Engineer: The surface this binder covers combines a hydrophobic strand, the loops around it and a helix carrying several charged side chains. It belongs to a predicted nucleotide-binding protein from Methanopyri, related to universal stress protein UspA.

The target sequence is: MFERIMVPTDGSENAKQAAKAAIEIAKKEDATLIVIHVIPLWSPLGTKPSFTLPEEIVKEAEKIVNEIAEMAKEEGIDVETLVVESPSVVQGIVEEAKERDVDLIVMGTRGLSGVKGLILGSTTKGVLSRSPCPVLAIPPEGEGEGEEG

The starting minibinder, 92 residues long, is: EKRFFSNPQIPLVSGADGKPYEFSVEEKDGKVVLRFGDREFEFKNLEEIKKFREEVKELAKEEEGREYYIPLAIALRVAILYAEYLLERRRQ

Co-folded model of the target and the binder:
């Protein structure tokens, strides 16, 4: 059903939890993974920035995506990594998903304690609203109803 | 060690229209129970989940209703992974 699964990551533990889910899904679907980290660049004019990011910021972004990519490689999954610059995290995720024909986005979310709906982070809300493809949002382990065994 | 699907939480899933569905998967009375939006589905075993998912995938090919059936097919993939986890656990 899926051929190309995108996993946005900010280096957080919840993003790693989502990556683990994406890896398990990719194994069953024989899909490839695209691990993306977006470096948000603010521009008051909304134009393409003309400056170059410091090397340390780029290296940290690469470390973030490579951590997830190594998890995927350990499971035998074909994985690509992306570090992109964009006016916003949501915009970067959505544009790259469109350009690469991504057919599923798997990403982290903020869970609610109890039985009600979820409290979503702003990136997750934006991606759910604007995504060109289905989105699966994974709450942090131990914050939702996942405490039942 | 616990795998991601050993105790599924309440994830969200949407189609391209952005409408989120909450879903959960649990074991109840030897059955796998998927709650998806306002619906509940019970399955006796892994093969029932797989068969139903194939039917849902066919329904998802139609333009009408795809924004419901695509997210449901994703939730059913999670239910399959959970059912497989339960089988592995019982072998031990």
């Amino acid at each position: 059903m899926f051929e190309r699964i995108m996993v946005p990551t900010d280096g957080s533990e919840n993003a790693k939890q989502a990556a683990k889910a994406a890896i398990e899904i990719a194994k069953k679907e024989d899909a490839t993974l695209i691990v993306i980290h977006v470096i948000p660049l603010w521009s008051p004019l909304g134009t393409k920035p003309s400056f170059t990011l410091p090397e340390e910021i780029v290296k940290e972004a690469e470390k973030i995506v490579n951590e997830i990519a190594e998890m995927a490689k350990e499971e035998g999954i074909d994985v690509e990594t992306l570090v992109v610059e964009s006016p916003s995290v949501v915009q970067g995720i959505v544009e790259e998903a469109k350009e690469r024909d991504v057919d599923l986005i798997v990403m982290g979310t903020r869970g609610l304690s109890g039985v009600k709906g979820l409290i979503l982070g702003s990136t997750t809300k934006g991606v759910l609203s604007r995504s060109p493809c289905p989105v699966l949002a994974i709450p942090p382990e131990g914050e939702g109803e996942g405490e039942e065994g | 060690e616990k795998r991601f699907f050993s105790n599924p939480q309440i994830p969200l899933v949407s189609g391209a229209d952005g409408k989120p569905y909450e879903f959960s998967v649990e074991e109840k009375d030897g059955k796998v129970v998927l709650r998806f939006g306002d619906r509940e589905f019970e399955f006796k075993n892994l093969e029932e989940i797989k068969k139903f998912r194939e039917e849902v995938k066919e329904l998802a090919k139609e333009e009408e209703g795809r924004e419901y059936y695509i997210p449901l097919a994703i939730a059913l993939r999670v239910a399959i992974l959970y059912a497989e986890y339960l089988l592995e656990r019982r072998r031990q």

How do they fit together?

Analyst: All structures and binding effects here are computed predictions, not experimental measurements. The binder's first strand pairs with the target's strand, with backbone hydrogen bonds from Leu12 and Ser14 to target Ala137 and Val135. Its opening loop and second helix lie against the target's helix. Each design mutates the parent, meaning the best binder so far, and is compared with it.

Engineer: What happens with tyrosine in place of both Gly15 and Phe23?

Analyst: The predicted effect is strongly negative. In the parent, Gly15 grazes target Cys133 and Pro134, while Phe23 rests on target Leu136. The mutant has no reliable placement. Crowding at position 15 or a buried hydroxyl at 23 could be responsible, but the two cannot be separated.

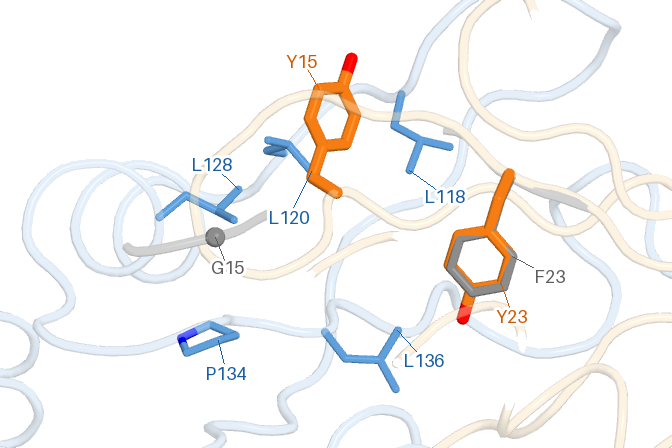
Tyrosine in place of Gly15 and Phe23, overlaid on the parent's pose near target Pro134 and Leu136, with old side chains gray, new ones orange and target residues blue. The close-ups each come from a single predicted structure, whose polar contacts are dashed; the description keeps to bonds found in a majority of the models.

Engineer: And glutamate in place of Pro8, with valine in place of Leu12?

Analyst: Predicted binding is essentially unchanged, so the parent stays. Position 8 makes no lasting contact either way. Val12 keeps the backbone bond to target Ala137 and trades target Leu120 for Leu128, apparently a fair exchange of hydrophobic partners.

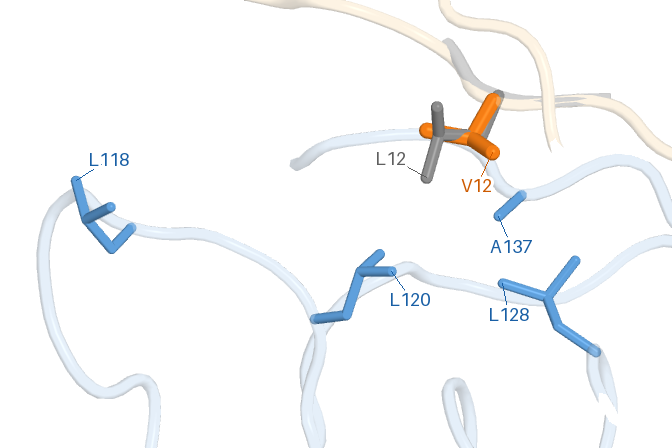
Valine in place of Leu12, with target Leu120, Leu128 and Ala137.

Engineer: What about aspartate in place of Glu22?

Analyst: That design is far less likely to bind, by the model, and finds no convincing pose. Glu22 has no stable target contact in the parent, and aspartate keeps its charge, so the contacts do not explain the loss.

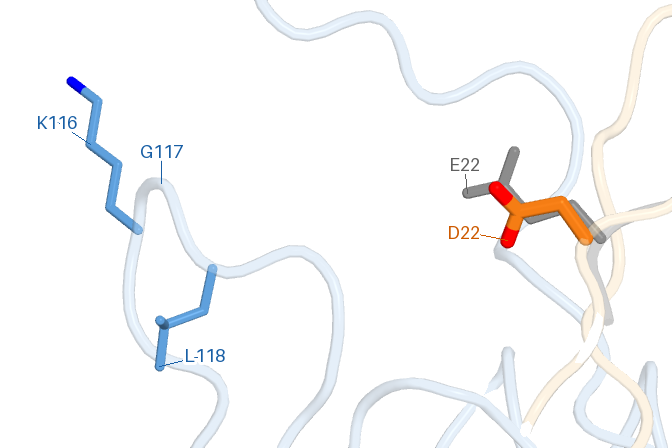
Aspartate in place of Glu22, near target Lys116, Gly117 and Leu118.

Engineer: How does methionine in place of Ile74 fare?

Analyst: It is predicted to diminish binding sharply. Ile74, on the second helix, nestles against target Phe2, Pro134 and Leu136, whereas the mutant cannot be placed with confidence. Both residues are hydrophobic, which suggests that isoleucine's compact, branched shape matters.

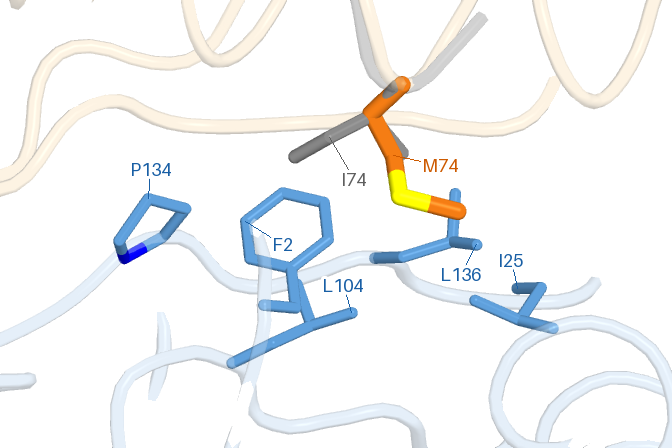
Methionine in place of Ile74, among target Phe2, Pro134 and Leu136.

Engineer: Suppose we put methionine in place of Phe4 and tyrosine in place of Leu12?

Analyst: The predicted effect is negative. Met4, in the opening loop, retains target Ala21 and adds Glu24. Tyr12 retains target Leu120 and the bond to Ala137, and adds Ile119. Touching more residues evidently need not mean fitting better, and neither mutation can be blamed alone.

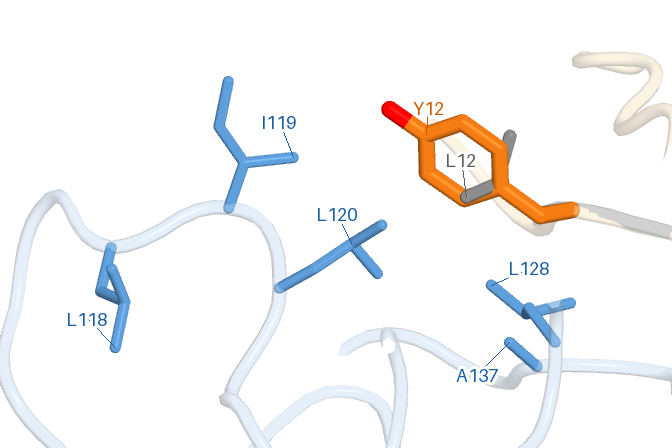
Tyrosine in place of Leu12, with target Ile119, Leu120 and Ala137.

Engineer: What does histidine in place of Ile10 do?

Analyst: By the model, it makes the design less likely to bind. Either residue at this loop position only brushes target Pro139, so the contacts offer no clear reason.

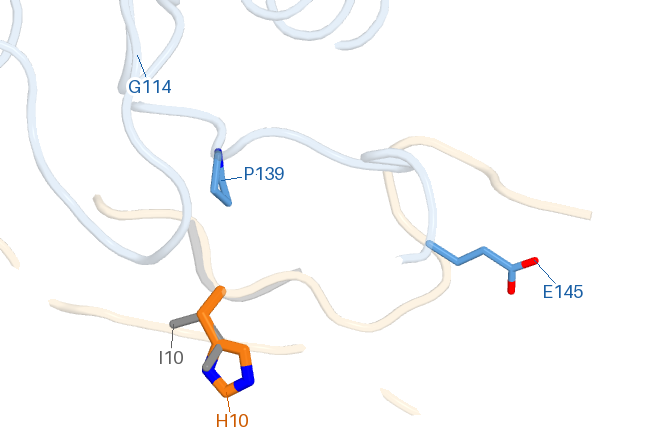
Histidine in place of Ile10, near target Gly114, Pro139 and Glu145.

Engineer: And glutamate in place of Val13?

Analyst: This is predicted to diminish binding greatly. Val13 lies in the pairing strand against target Leu136, and with glutamate no dependable pose emerges. Burying a charge against leucine is probably too costly.

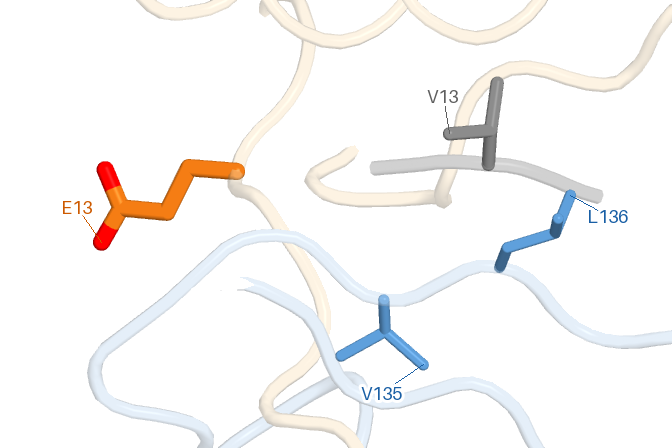
Glutamate in place of Val13, overlaid on the parent's pose beside target Val135 and Leu136.

Engineer: What comes of glycine in place of Leu12?

Analyst: A large negative effect is predicted. Leu12 supplies both packing against target Leu120 and the backbone bond to Ala137, and the glycine design has no settled position. Glycine could still make that bond, but it removes the hydrophobic side chain and may loosen the strand.

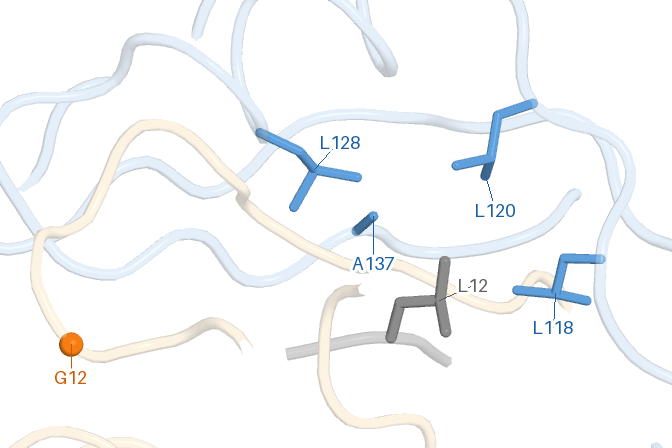
Glycine in place of Leu12, overlaid on the parent's pose with target Leu120, Leu128 and Ala137.

Engineer: How about leucine in place of Val13?

Analyst: The design is less likely to bind, by the model. Leu13 still meets target Leu136, while binder Ile70 gains target Phe2 and binder Ile74 gains target Leu104. Those contacts do not account for the decline; perhaps valine's smaller size fits better.

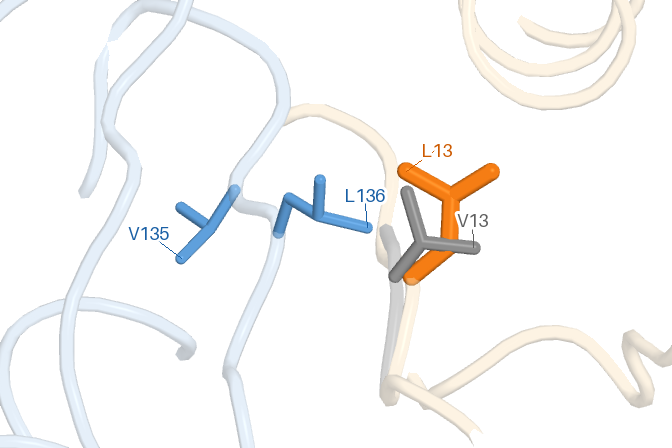
Leucine in place of Val13, beside target Val135 and Leu136.

Engineer: And glycine in place of Phe5?

Analyst: The predicted effect is heavily negative. Phe5 leans on target Ala21, whereas glycine holds no contact. The binder shifts, separating its Lys57 from target Met1 and its Ile70 from target Pro134. The ring seems to help set the whole binder's orientation.

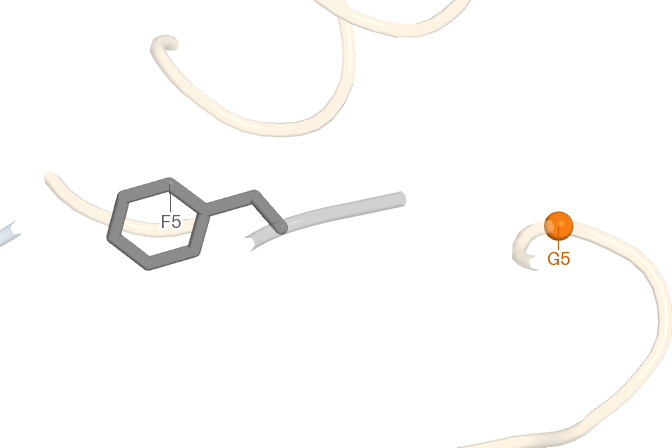
Glycine in place of Phe5, with the parent overlaid on the new pose.

Engineer: What happens with glutamate in place of Arg77?

Analyst: It is predicted to diminish binding. From the second helix, Arg77 lies along target Ile25 and Lys28 and forms a salt bridge with Glu29. Glutamate gives up those contacts and brings a negative charge near that same carboxylate, presumably repelling it.

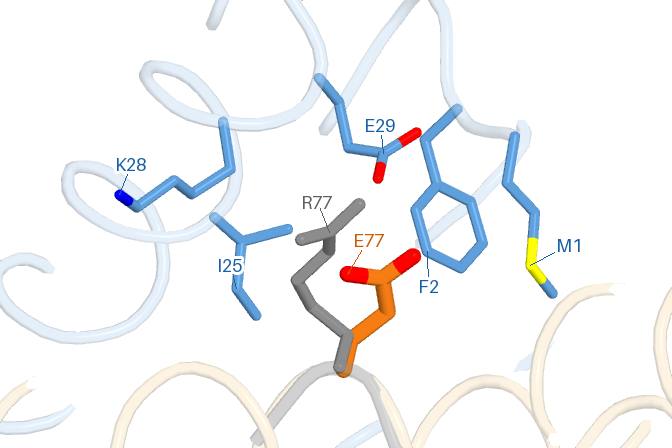
Glutamate in place of Arg77, with target Ile25, Lys28 and Glu29.

Engineer: What about phenylalanine in place of Ile74?

Analyst: By the model, this design is much less likely to bind. Isoleucine's fit against target Phe2, Pro134 and Leu136 gives way to an uncertain pose. As with methionine, the site appears selective for shape, and the ring may be too bulky.

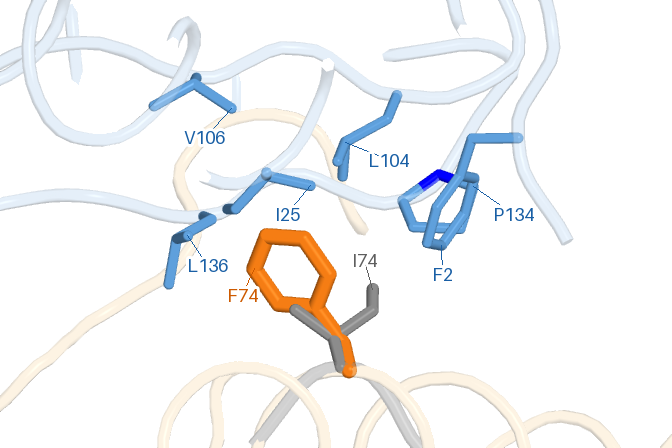
Phenylalanine in place of Ile74, overlaid on the parent's pose among target Phe2, Pro134 and Leu136.

Engineer: And histidine in place of Glu1, together with tyrosine in place of Arg3?

Analyst: The pair is predicted to boost binding, and this design becomes the parent. Neither original residue holds onto the target, nor does His1, but Tyr3 settles against target Ala21 and Glu24. A ring covering more of that helix is a plausible cause, though neither mutation is isolated.

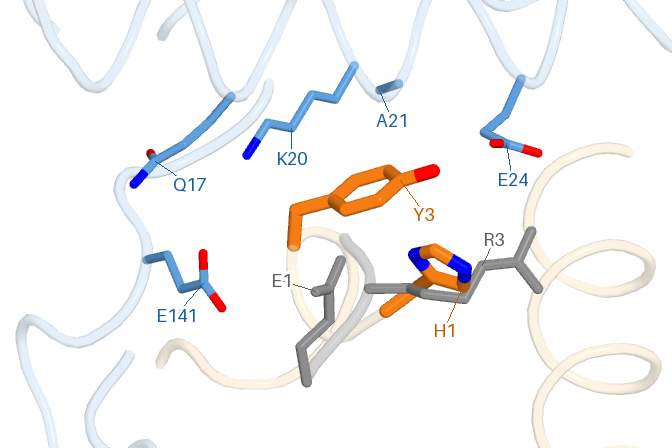
Histidine in place of Glu1 and tyrosine in place of Arg3, with the earlier binder overlaid on the new pose near target Lys20, Ala21 and Glu24.

Engineer: In this parent, what does glutamate in place of Arg77 do?

Analyst: Here the predicted effect is severely negative. Arginine again contacts target Ile25, Lys28 and Glu29, and this time the mutant lacks any trustworthy pose. Losses in both backgrounds suggest that an acid is a poor match for this spot.

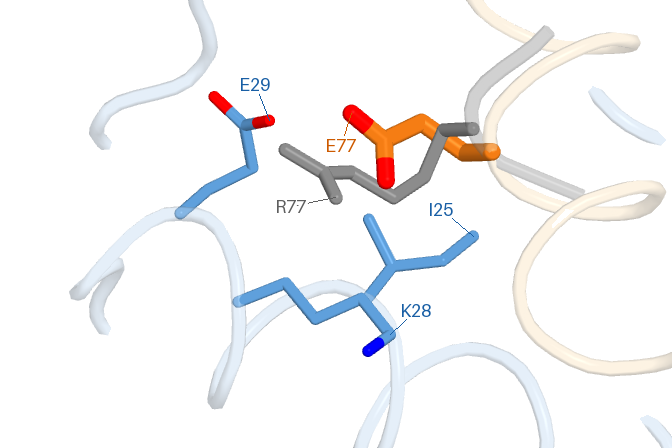
Glutamate in place of Arg77, near target Ile25, Lys28 and Glu29.

Engineer: How does isoleucine in place of Pro11 fare?

Analyst: The predicted effect is positive, and Ile11 joins His1 and Tyr3 in the parent. Both proline and isoleucine rest on target Pro139, so no new partner explains the gain. Isoleucine favors strands and restores the backbone NH that proline lacks, which may steady the pairing strand.

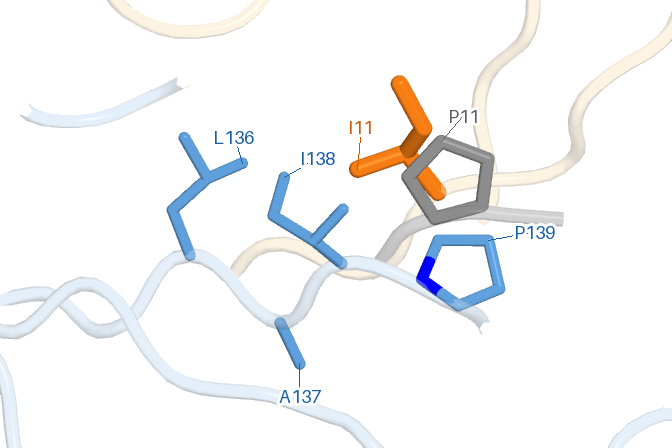
Isoleucine in place of Pro11, with target Ala137, Ile138 and Pro139.

Engineer: And isoleucine in place of Val13?

Analyst: That mutation is predicted to diminish binding. Contact with target Leu136 persists, but binder Ile70 loses target Pro134. Since leucine also falls short, there may be little room here for anything larger than valine.

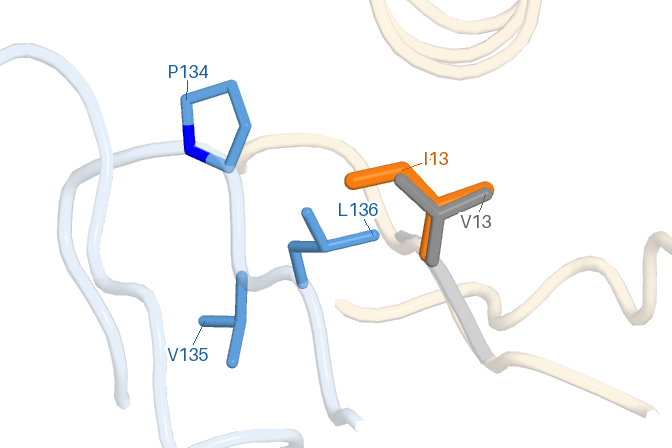
Isoleucine in place of Val13, beside target Pro134, Val135 and Leu136.

Engineer: What about glutamate in place of His1, with tyrosine in place of Ile11?

Analyst: The design is about as likely to bind as the parent, by the model, so neither mutation is kept. Position 1 still has no lasting contact. Tyr11 adds target Ile138 to Pro139, and binder Phe4 picks up target Glu24. Position 11 may tolerate a ring, although the two mutations could offset each other.

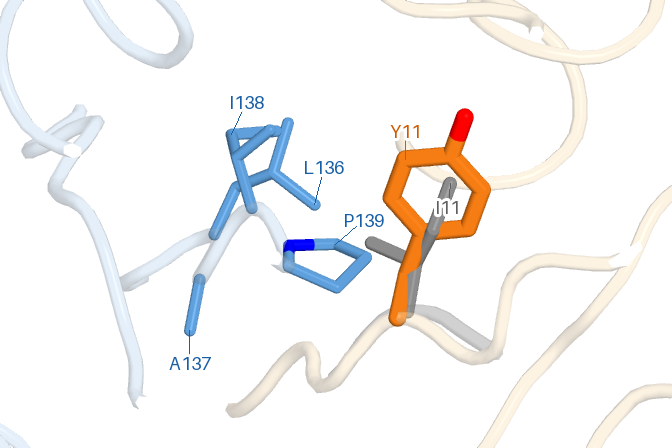
Tyrosine in place of Ile11, with target Ile138 and Pro139.

Engineer: And glutamate in place of Pro20, with leucine in place of Arg77?

Analyst: Together they are predicted to diminish binding substantially. Loop position 20 has no stable contact before or after. Leu77 cannot form arginine's salt bridge, and it trades target Ile25 and Lys28 for Met1 and Phe2 as the binder moves. Binder Lys57 now pairs with target Glu29, and binder Val78 meets target Phe2 and Leu104. However, binder Phe4, Ser6 and Val13 lose target Ala21, Glu141 and Leu136, respectively. Losing arginine may drive the rearrangement, but losing proline could contribute.

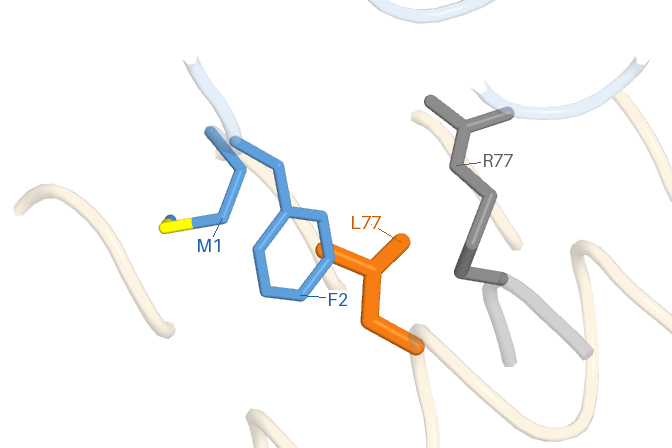
Leucine in place of Arg77, with the parent overlaid on the new pose near target Met1 and Phe2.

Engineer: Which design is best overall?

Analyst: The one with histidine in place of Glu1, tyrosine in place of Arg3 and isoleucine in place of Pro11. By the model, it is far more likely to bind than the starting design, and its interface is confidently predicted.

Its sequence is: HKYFFSNPQIILVSGADGKPYEFSVEEKDGKVVLRFGDREFEFKNLEEIKKFREEVKELAKEEEGREYYIPLAIALRVAILYAEYLLERRRQ

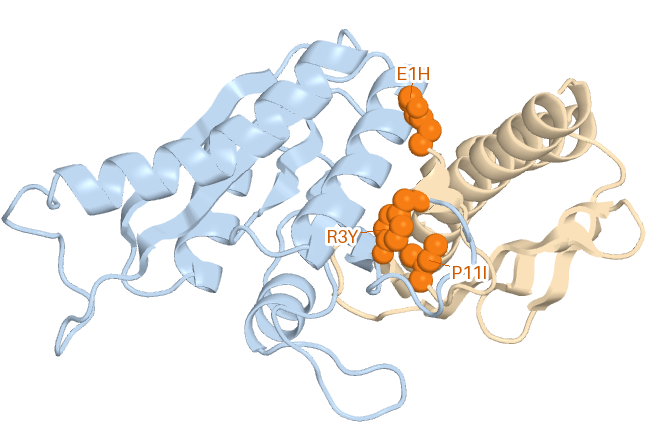
The final complex, with the target pale blue, the binder pale orange and the side chains of binder His1, Tyr3 and Ile11 as orange spheres.

Engineer: So what does this target want from a binder?

Analyst: The predictions favor a strand that bonds through its backbone to target Val135 and Ala137 and carries well-fitted hydrophobic side chains. That means a strand-forming residue such as isoleucine at 11, against target Pro139; leucine, or perhaps valine, at 12, among the target's leucines; and valine at 13, on target Leu136.

On the second helix, they favor isoleucine at 74 for the patch formed by target Phe2, Pro134 and Leu136, and arginine at 77 for both packing and charge. Salt bridges from binder Arg53 to target Glu29 and binder Glu84 to target Lys28 accompany these, though neither position is varied. In the opening loop, aromatic residues appear useful: Phe5 is worth keeping, and in the final model Tyr3 rests on target Lys20 and Phe4 on target Ala21.

The predictions argue against acids at 13 or 77, glycine at 5 or 12, histidine at 10, and larger or longer side chains at 13 or 74. They also favor keeping Glu22, which touches target Leu118 in the final model. Even a conservative swap can be costly here, and extra contacts alone do not ensure better predicted binding.